# Mutating a minibinder against a ribonuclease P protein

The starting design is an 82-residue minibinder modelled against the ribonuclease P protein component of Clostridium novyi. All structures and binding outcomes here are computed, not measured.

Target: MKKNERIRKNIEFRRVYRRGKSYSNSLLVLYVFKNNNNVDTSRVGISVSKKVGNSVVRSRVKRLISESYRLNCSNIKEKYDLVFVARNKSKDKTYKEIEGSVTNLLKRAGLYN

Starting design: MKSLKERIIDVLDEIEEIADRSGEDVDDDDLLDLDEPDDGDEEVSKYGIIYSARFALRFHSKNREHKELFEELKRLLEELEQ

Structure prediction before any mutation:
Amino acid sequence: MKKNERIRKNIEFRRVYRRGKSYSNSLLVLYVFKNNNNVDTSRVGISVSKKVGNSVVRSRVKRLISESYRLNCSNIKEKYDLVFVARNKSKDKTYKEIEGSVTNLLKRAGLYN
Amino acid sequence: MKSLKERIIDVLDEIEEIADRSGEDVDDDDLLDLDEPDDGDEEVSKYGIIYSARFALRFHSKNREHKELFEELKRLLEELEQ
Repeated sequence: MKKNERIRKNIEFRRVYRRGKSYSNSLLVLYVFKNNNNVDTSRVGISVSKKVGNSVVRSRVKRLISESYRLNCSNIKEKYDLVFVARNKSKDKTYKEIEGSVTNLLKRAGLYN
Repeated sequence: MKSLKERIIDVLDEIEEIADRSGEDVDDDDLLDLDEPDDGDEEVSKYGIIYSARFALRFHSKNREHKELFEELKRLLEELEQ
């Protein structure tokens, strides 16, 4: 994933949380905010609560979500800020289960061209 | 007429704009750790707003020149969480 395609600053997460439209399934929540300041791309942030697990579990879940998006974002509309929030059930899921959850939310949000 | 959520969003926009102009820094490691959102579209929408409001009250509220804005935010948040 390109450097400019990640949301890293907390203020950017907060903007998406308060202004974005939300979609959810049993594993994840997705917030979607149109950000016309993004140049020819969309950016993704990932939040995994400490209640999901210890740091090893949280890092694994974050990596699975990040990889799922990276491998499934080639036809995503540009100029969006996206934040995925992991729900507790995501902690023991396989890559394919996380990938299905990610792509389900991207489709429901109307983000594919 | 604005909903409770829209009123909170308006207050938060103003608070974050003031914080941004003042150059306030918050480490990424100082993030709030909230429970996951409950099921349902309304609960998921509330979760994002509650996170942002609690963040502002915890990390931005030290500015005496804008105390009325933080008091309004606190009141509105209490209503939302009822």

Binder helix 1 presents D13 and E16 to the target's R14, R18 and R19, while helix 2 lays Y51 and F55 against target N10 and R14. Between them, an acidic loop runs past target K50, K51 and R87 and across the strands bearing V29 and Y31. Each mutant is made from the incumbent, the best design so far, and compared with it. Mutations always name binder residues.

## I49V

I49, in helix 2, grazes target Y17 and R18. I49V is predicted to lower affinity and is dropped. Valine grazes the same residues, but binder D33 and D35 lose contacts around target S49, K50 and K51, changes the local contacts do not explain.

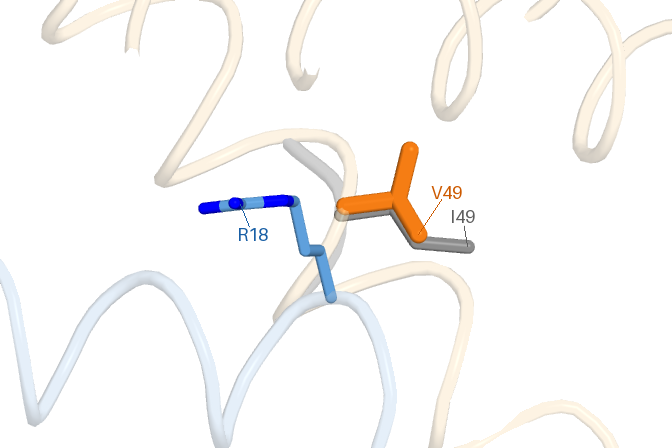
I49V beside target R18, with the old side chain gray, the new one orange and the target blue. Each close-up shows one of several predicted models, with close polar atoms joined by dashes; the description keeps to bonds found in a majority of the models.

## E36D

Loop residue E36 lies against target R87 and N88, hydrogen-bonding to the latter's backbone. Once E36D is introduced, the modelled interaction weakens, so E36 stays. The mutant has no reliable placement; aspartate may be too short to reach N88.

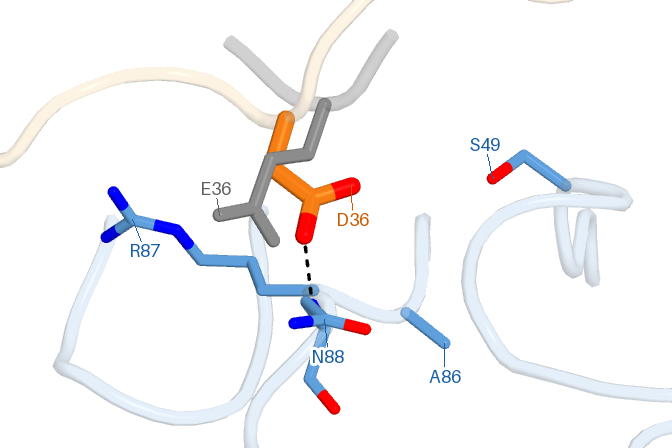
E36D with target S49, A86, R87 and N88.

## D27K

D27, in the loop, has no stable target contact. Following D27K, the complex shows improved predicted binding, and this becomes the incumbent. Lysine only brushes target N10, but the binder shifts: D10 pairs with target R19, E16 meets target I11 and L32 meets target Y17, while D33 loses its hydrogen bonds. The benefit is probably indirect, perhaps from easing repulsion within the acidic loop.

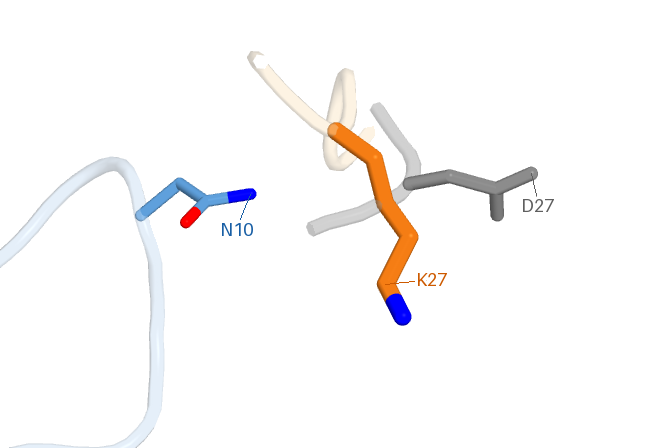
D27K near target N10.

## I9M+E16D

In helix 1, I9 rests on target R18 and R19; E16 lies against target I11, R14 and R18 and salt-bridges R14. With both mutations, the binder is expected to bind much more loosely, and the pair is discarded. Its position becomes uncertain, and this mutant cannot apportion the blame.

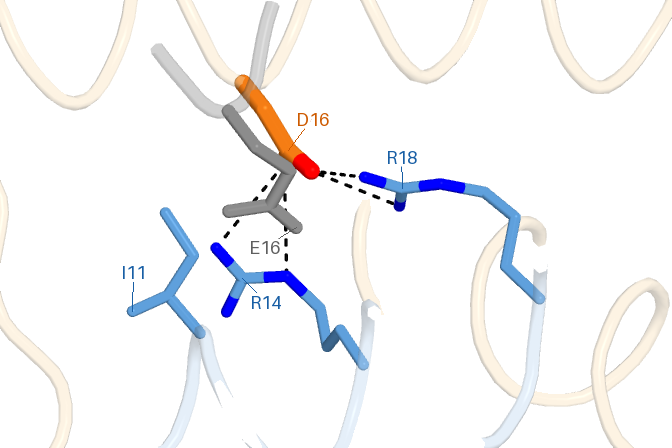
E16D with target I11, R14 and R18.

## E16D+D33W

E16D now accompanies a mutation of loop residue D33, which salt-bridges target K51. Predicted binding worsens sharply, and the incumbent stands. No dependable docking emerges. Shortening one acid and replacing another with a bulky ring could disturb charge pairing at both sites.

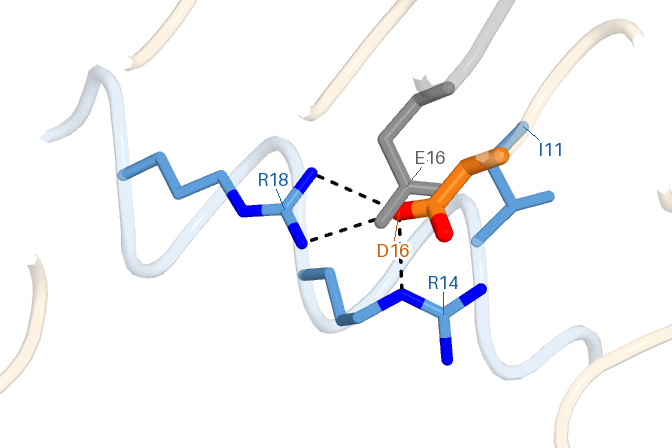
E16D beside target I11, R14 and R18.

## I9M

Here the isoleucine against target R18 and R19 is mutated alone. Predicted binding is reduced, so I9 stays. Methionine reaches both arginines, but the binder moves and D10 loses its salt bridge to target R19. The longer side chain may displace the helix. The loss is milder than with I9M+E16D, suggesting that E16D contributed there.

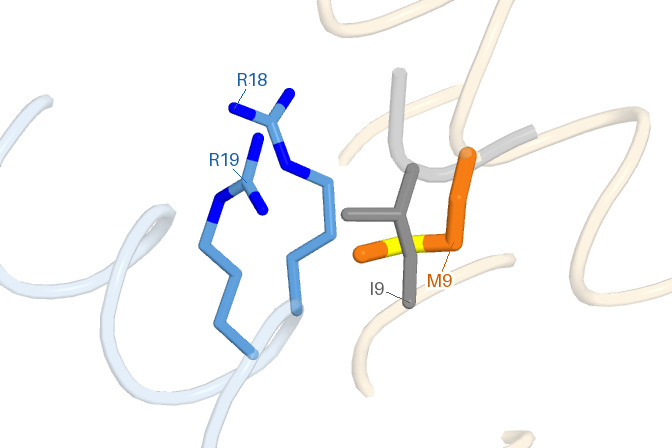
I9M with target R18 and R19.

## D28R+S52E

Loop residue D28 skims target N10, and S52 in helix 2 skims target R14, Y17 and R18. The mutant is predicted to lower affinity greatly and is set aside. It cannot be placed with confidence. Arginine may be repelled by this basic surface, or glutamate may crowd the helix contact.

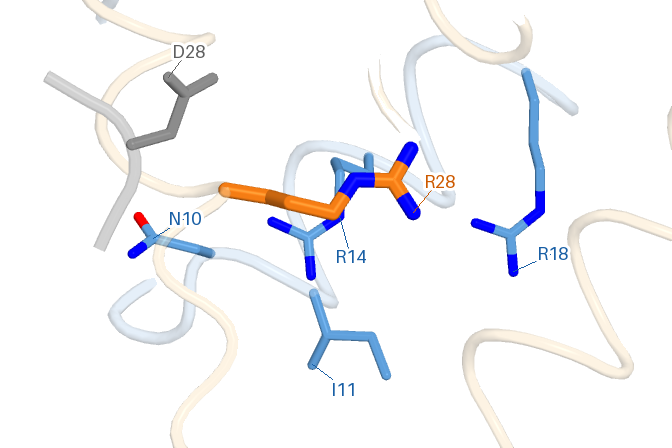
D28R laid onto the earlier design's pose, with target N10, I11, R14 and R18.

## D30T+F55M

D30, in the loop, lightly contacts target K50, while F55 in helix 2 leans on target R14. Once both are mutated, the computed interaction weakens greatly, and neither is kept. With no settled arrangement, the cause is open: the mutant loses both an acid near lysine and a flat ring against arginine.

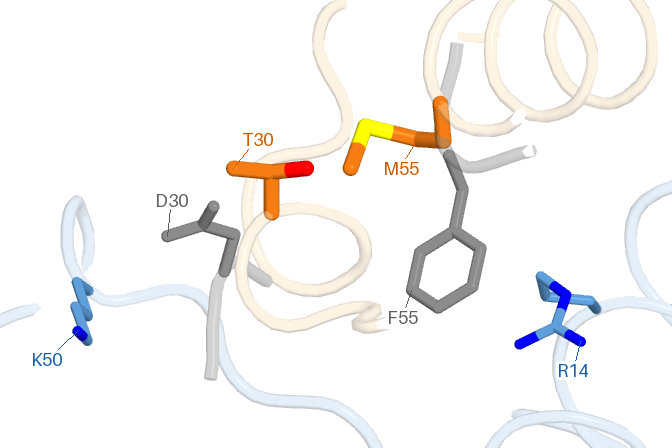
D30T+F55M with target R14 and K50.

## S52T

S52 makes only glancing contact with target R14, Y17 and R18. Following S52T, the complex shows improved predicted binding, giving a new incumbent. Threonine sits firmly against all of them. Its extra methyl group probably fills a small gap while preserving the hydroxyl.

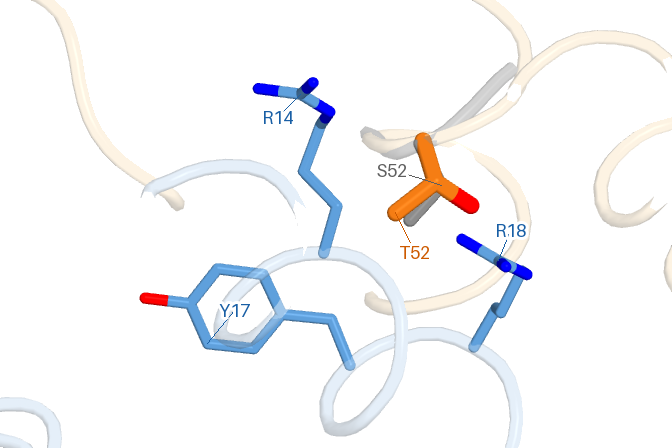
S52T among target R14, Y17 and R18.

## V44I

Loop residue V44 sits against target S22 and V29, and its backbone hydrogen-bonds to target Y31. With V44I, the binder is expected to bind about as before, so the incumbent remains. Isoleucine makes the same contacts, suggesting that the extra carbon is tolerated but adds little.

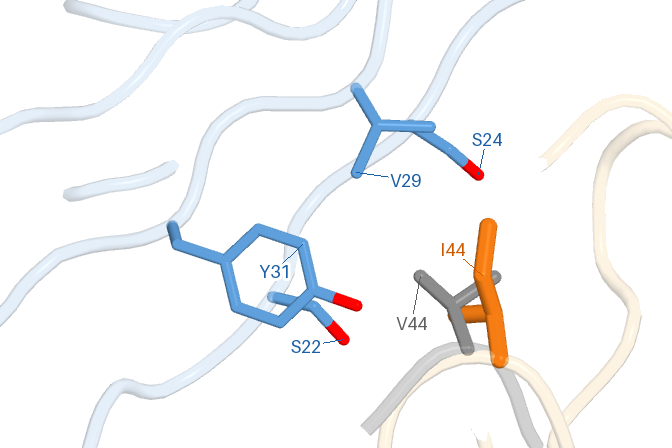
V44I with target S22, S24, V29 and Y31.

## E16D+D20E

E16 salt-bridges target R14, and both it and D20, a turn further along helix 1, contact target I11. Predicted binding worsens greatly, and the pair is dropped. D16 pairs with target R18 instead and no longer lies along the arginines, while E20 scarcely reaches I11. Charge is conserved, so side-chain length probably matters.

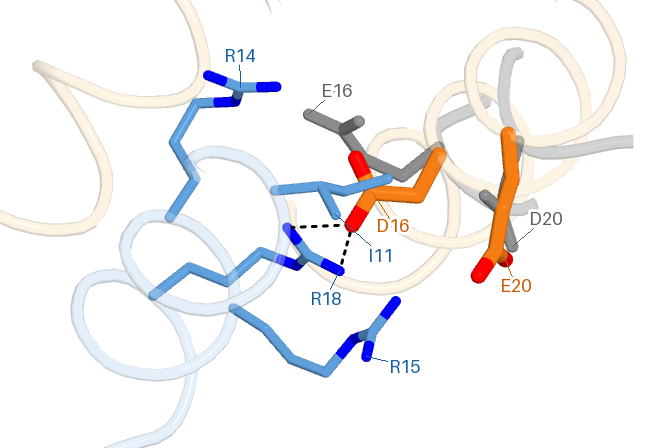
E16D+D20E with target I11, R14, R15 and R18.

## K27L+L34M

In the loop, K27 brushes target N10; L34 nestles against target V29, Y31 and V85, with a backbone hydrogen bond to target R87. Predicted binding is reduced, and both originals stay. L27 gains a backbone hydrogen bond to N10, but M34 retains only V85. Poorer hydrophobic fit is plausible, though losing the lysine may also count.

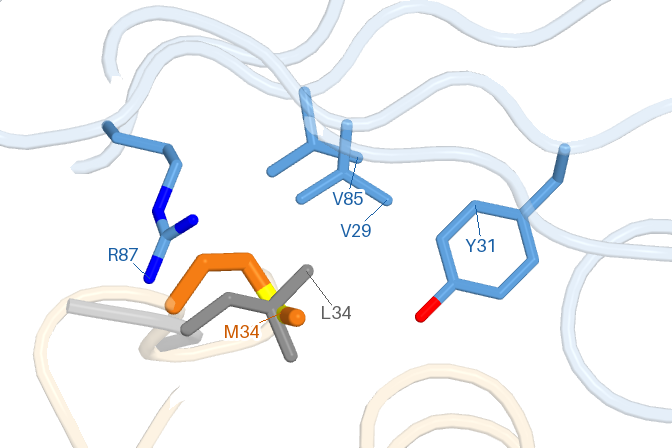
L34M with target V29, Y31, V85 and R87.

## L12G

L12, in helix 1, lies against target R18. L12G is predicted to lower affinity severely and is discarded. Glycine hardly reaches R18, and a new salt bridge from binder E16 to that arginine does not compensate. Glycine removes a nonpolar surface and may also destabilize the helix.

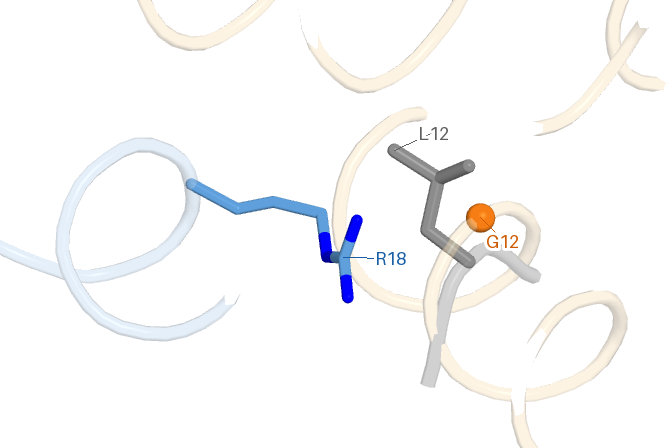
L12G beside target R18.

## E16D+R64K

E16 lies along target I11, R14 and R18, whereas loop residue R64 has no lasting target contact. Once these mutations are introduced, the modelled interaction weakens greatly, leaving the incumbent in place. K64 stays off the interface. D16 salt-bridges both arginines but no longer packs along them, suggesting that glutamate's extra methylene matters, although E16D is not isolated.

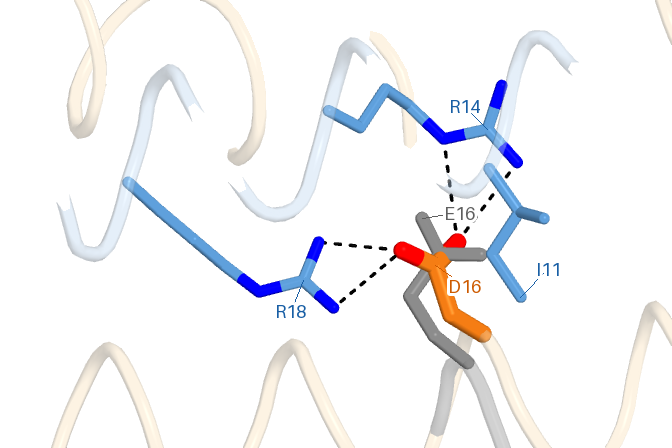
E16D near target I11, R14 and R18.

## L12M+F55Y

L12 supports target R18, and F55 supports target R14. Following these mutations, the complex shows heavily impaired predicted binding, and neither is retained. Its geometry is unresolved. Both substitutions are conservative, so at least one site may need a close fit.

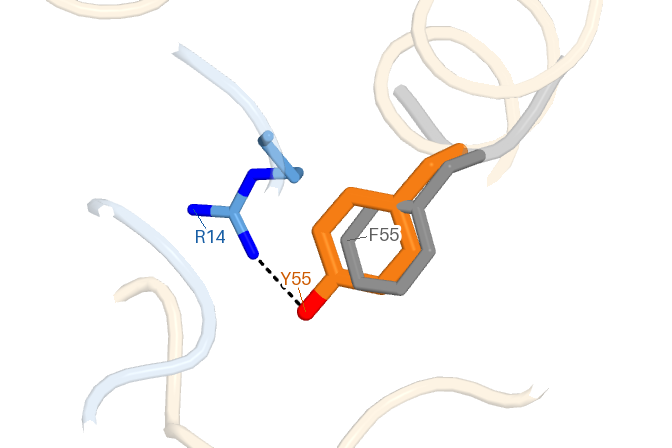
F55Y beside target R14.

## D25Q

Loop residue D25 grazes target N10 and I11. With D25Q, the binder is expected to bind more loosely, so D25 stays. Glutamine makes no persistent contact, and binder L34 loses its backbone hydrogen bond to target R87. The aspartate may help shape the loop.

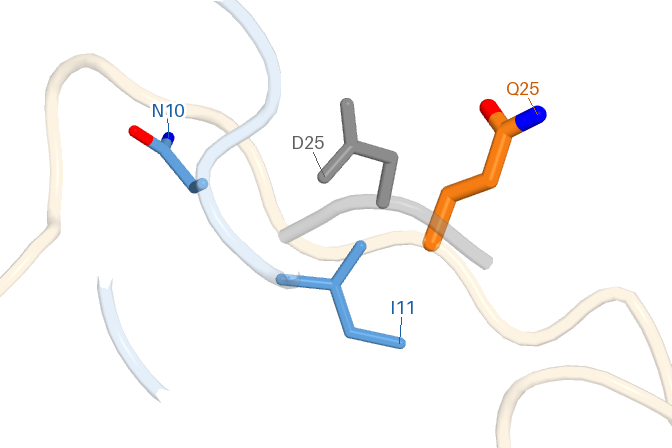
D25Q with target N10 and I11.

## E16Y

E16, with its salt bridge to target R14 and contacts with target I11 and R18, is mutated alone. Predicted binding worsens greatly, and glutamate stays. The mutant finds no convincing placement. Taken with the aspartate mutants, this suggests a need for both negative charge and glutamate's shape.

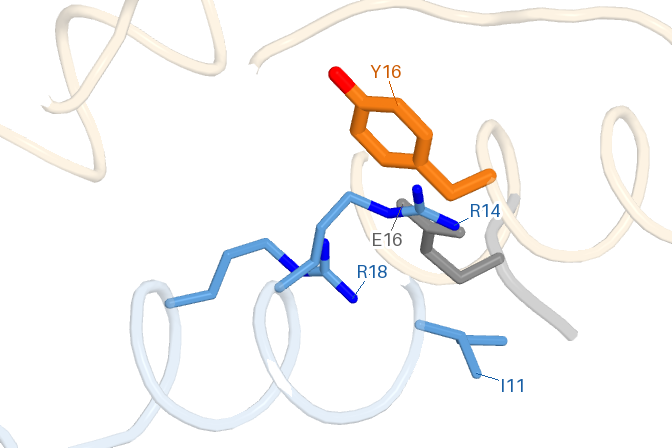
E16Y with target I11, R14 and R18.

## D13F

D13, in helix 1, salt-bridges target R18 and R19. Following D13F, predicted binding is greatly reduced, and the mutant is dropped. No trustworthy complex results, probably because a bulky neutral ring cannot replace the carboxylate between the arginines.

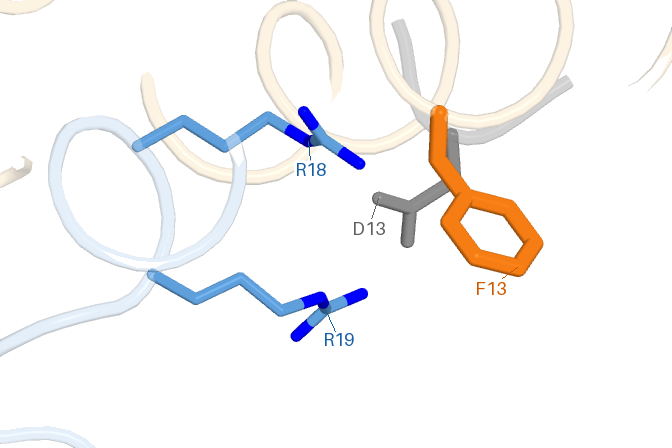
D13F laid onto the earlier design's pose, with target R18 and R19.

## I9A+V44P

I9 rests on target R18 and R19; V44 contacts target S22, V29 and Y31. The mutant is predicted to enhance affinity and becomes the incumbent. A9 and P44 both contact target R19, binder S45 forms a backbone hydrogen bond with target G20, and binder D28 salt-bridges target R14. Binder L32 loses its contacts with target Y17 and Y31. Alanine may make room while proline redirects the loop, but neither can be credited alone.

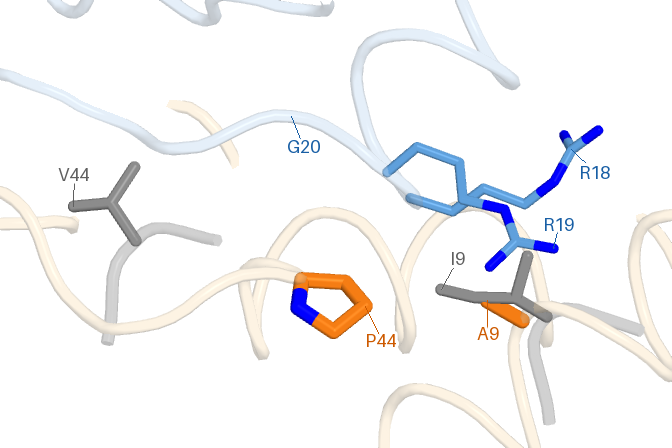
I9A+V44P with target R18, R19 and G20, the old binder laid onto the new pose.

## The design with I9A+D27K+V44P+S52T

This is the best design overall. It is predicted to bind far better than the start, with a confidently modelled interface.

Final design: MKSLKERIADVLDEIEEIADRSGEDVKDDDLLDLDEPDDGDEEPSKYGIIYTARFALRFHSKNREHKELFEELKRLLEELEQ

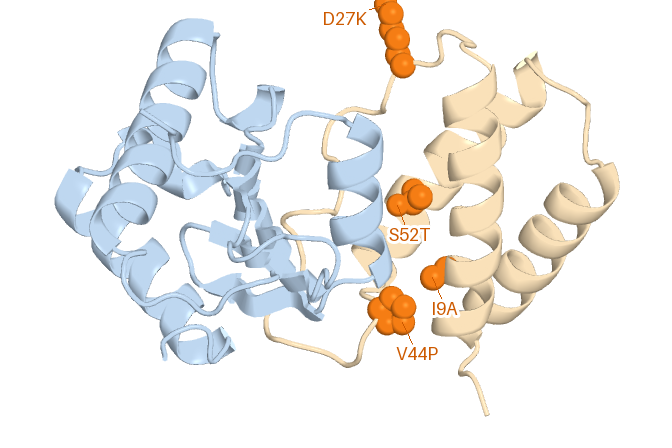
The whole final complex, target pale blue and binder pale orange, with side chains that differ from the start as orange spheres.

## What this target wants

The predictions favor a binder that meets target R14, R18 and R19 with both charge and close packing. Binder positions 13 and 16 supply the acids, aspartate and glutamate respectively, supported by D10 and D28. Leucine at 12, threonine at 52 and phenylalanine at 55 lie against the arginines, though F55 was only mutated in pairs. Isoleucine is preferred to valine at 49.

In the loop, the favored design places L34 against target Y17, Y31 and V85, pairs D35 with target K51 and D39 with target R108, and hydrogen-bonds its backbone to target G20 and S22. Lysine at 27 is favored despite little direct contact, as is alanine at 9 together with proline at 44.

The predictions argue against aromatics at 13 or 16, glycine at 12, methionine at 9, glutamine at 25, and shortening E16 or E36. Preserving charge alone does not preserve predicted binding on this surface.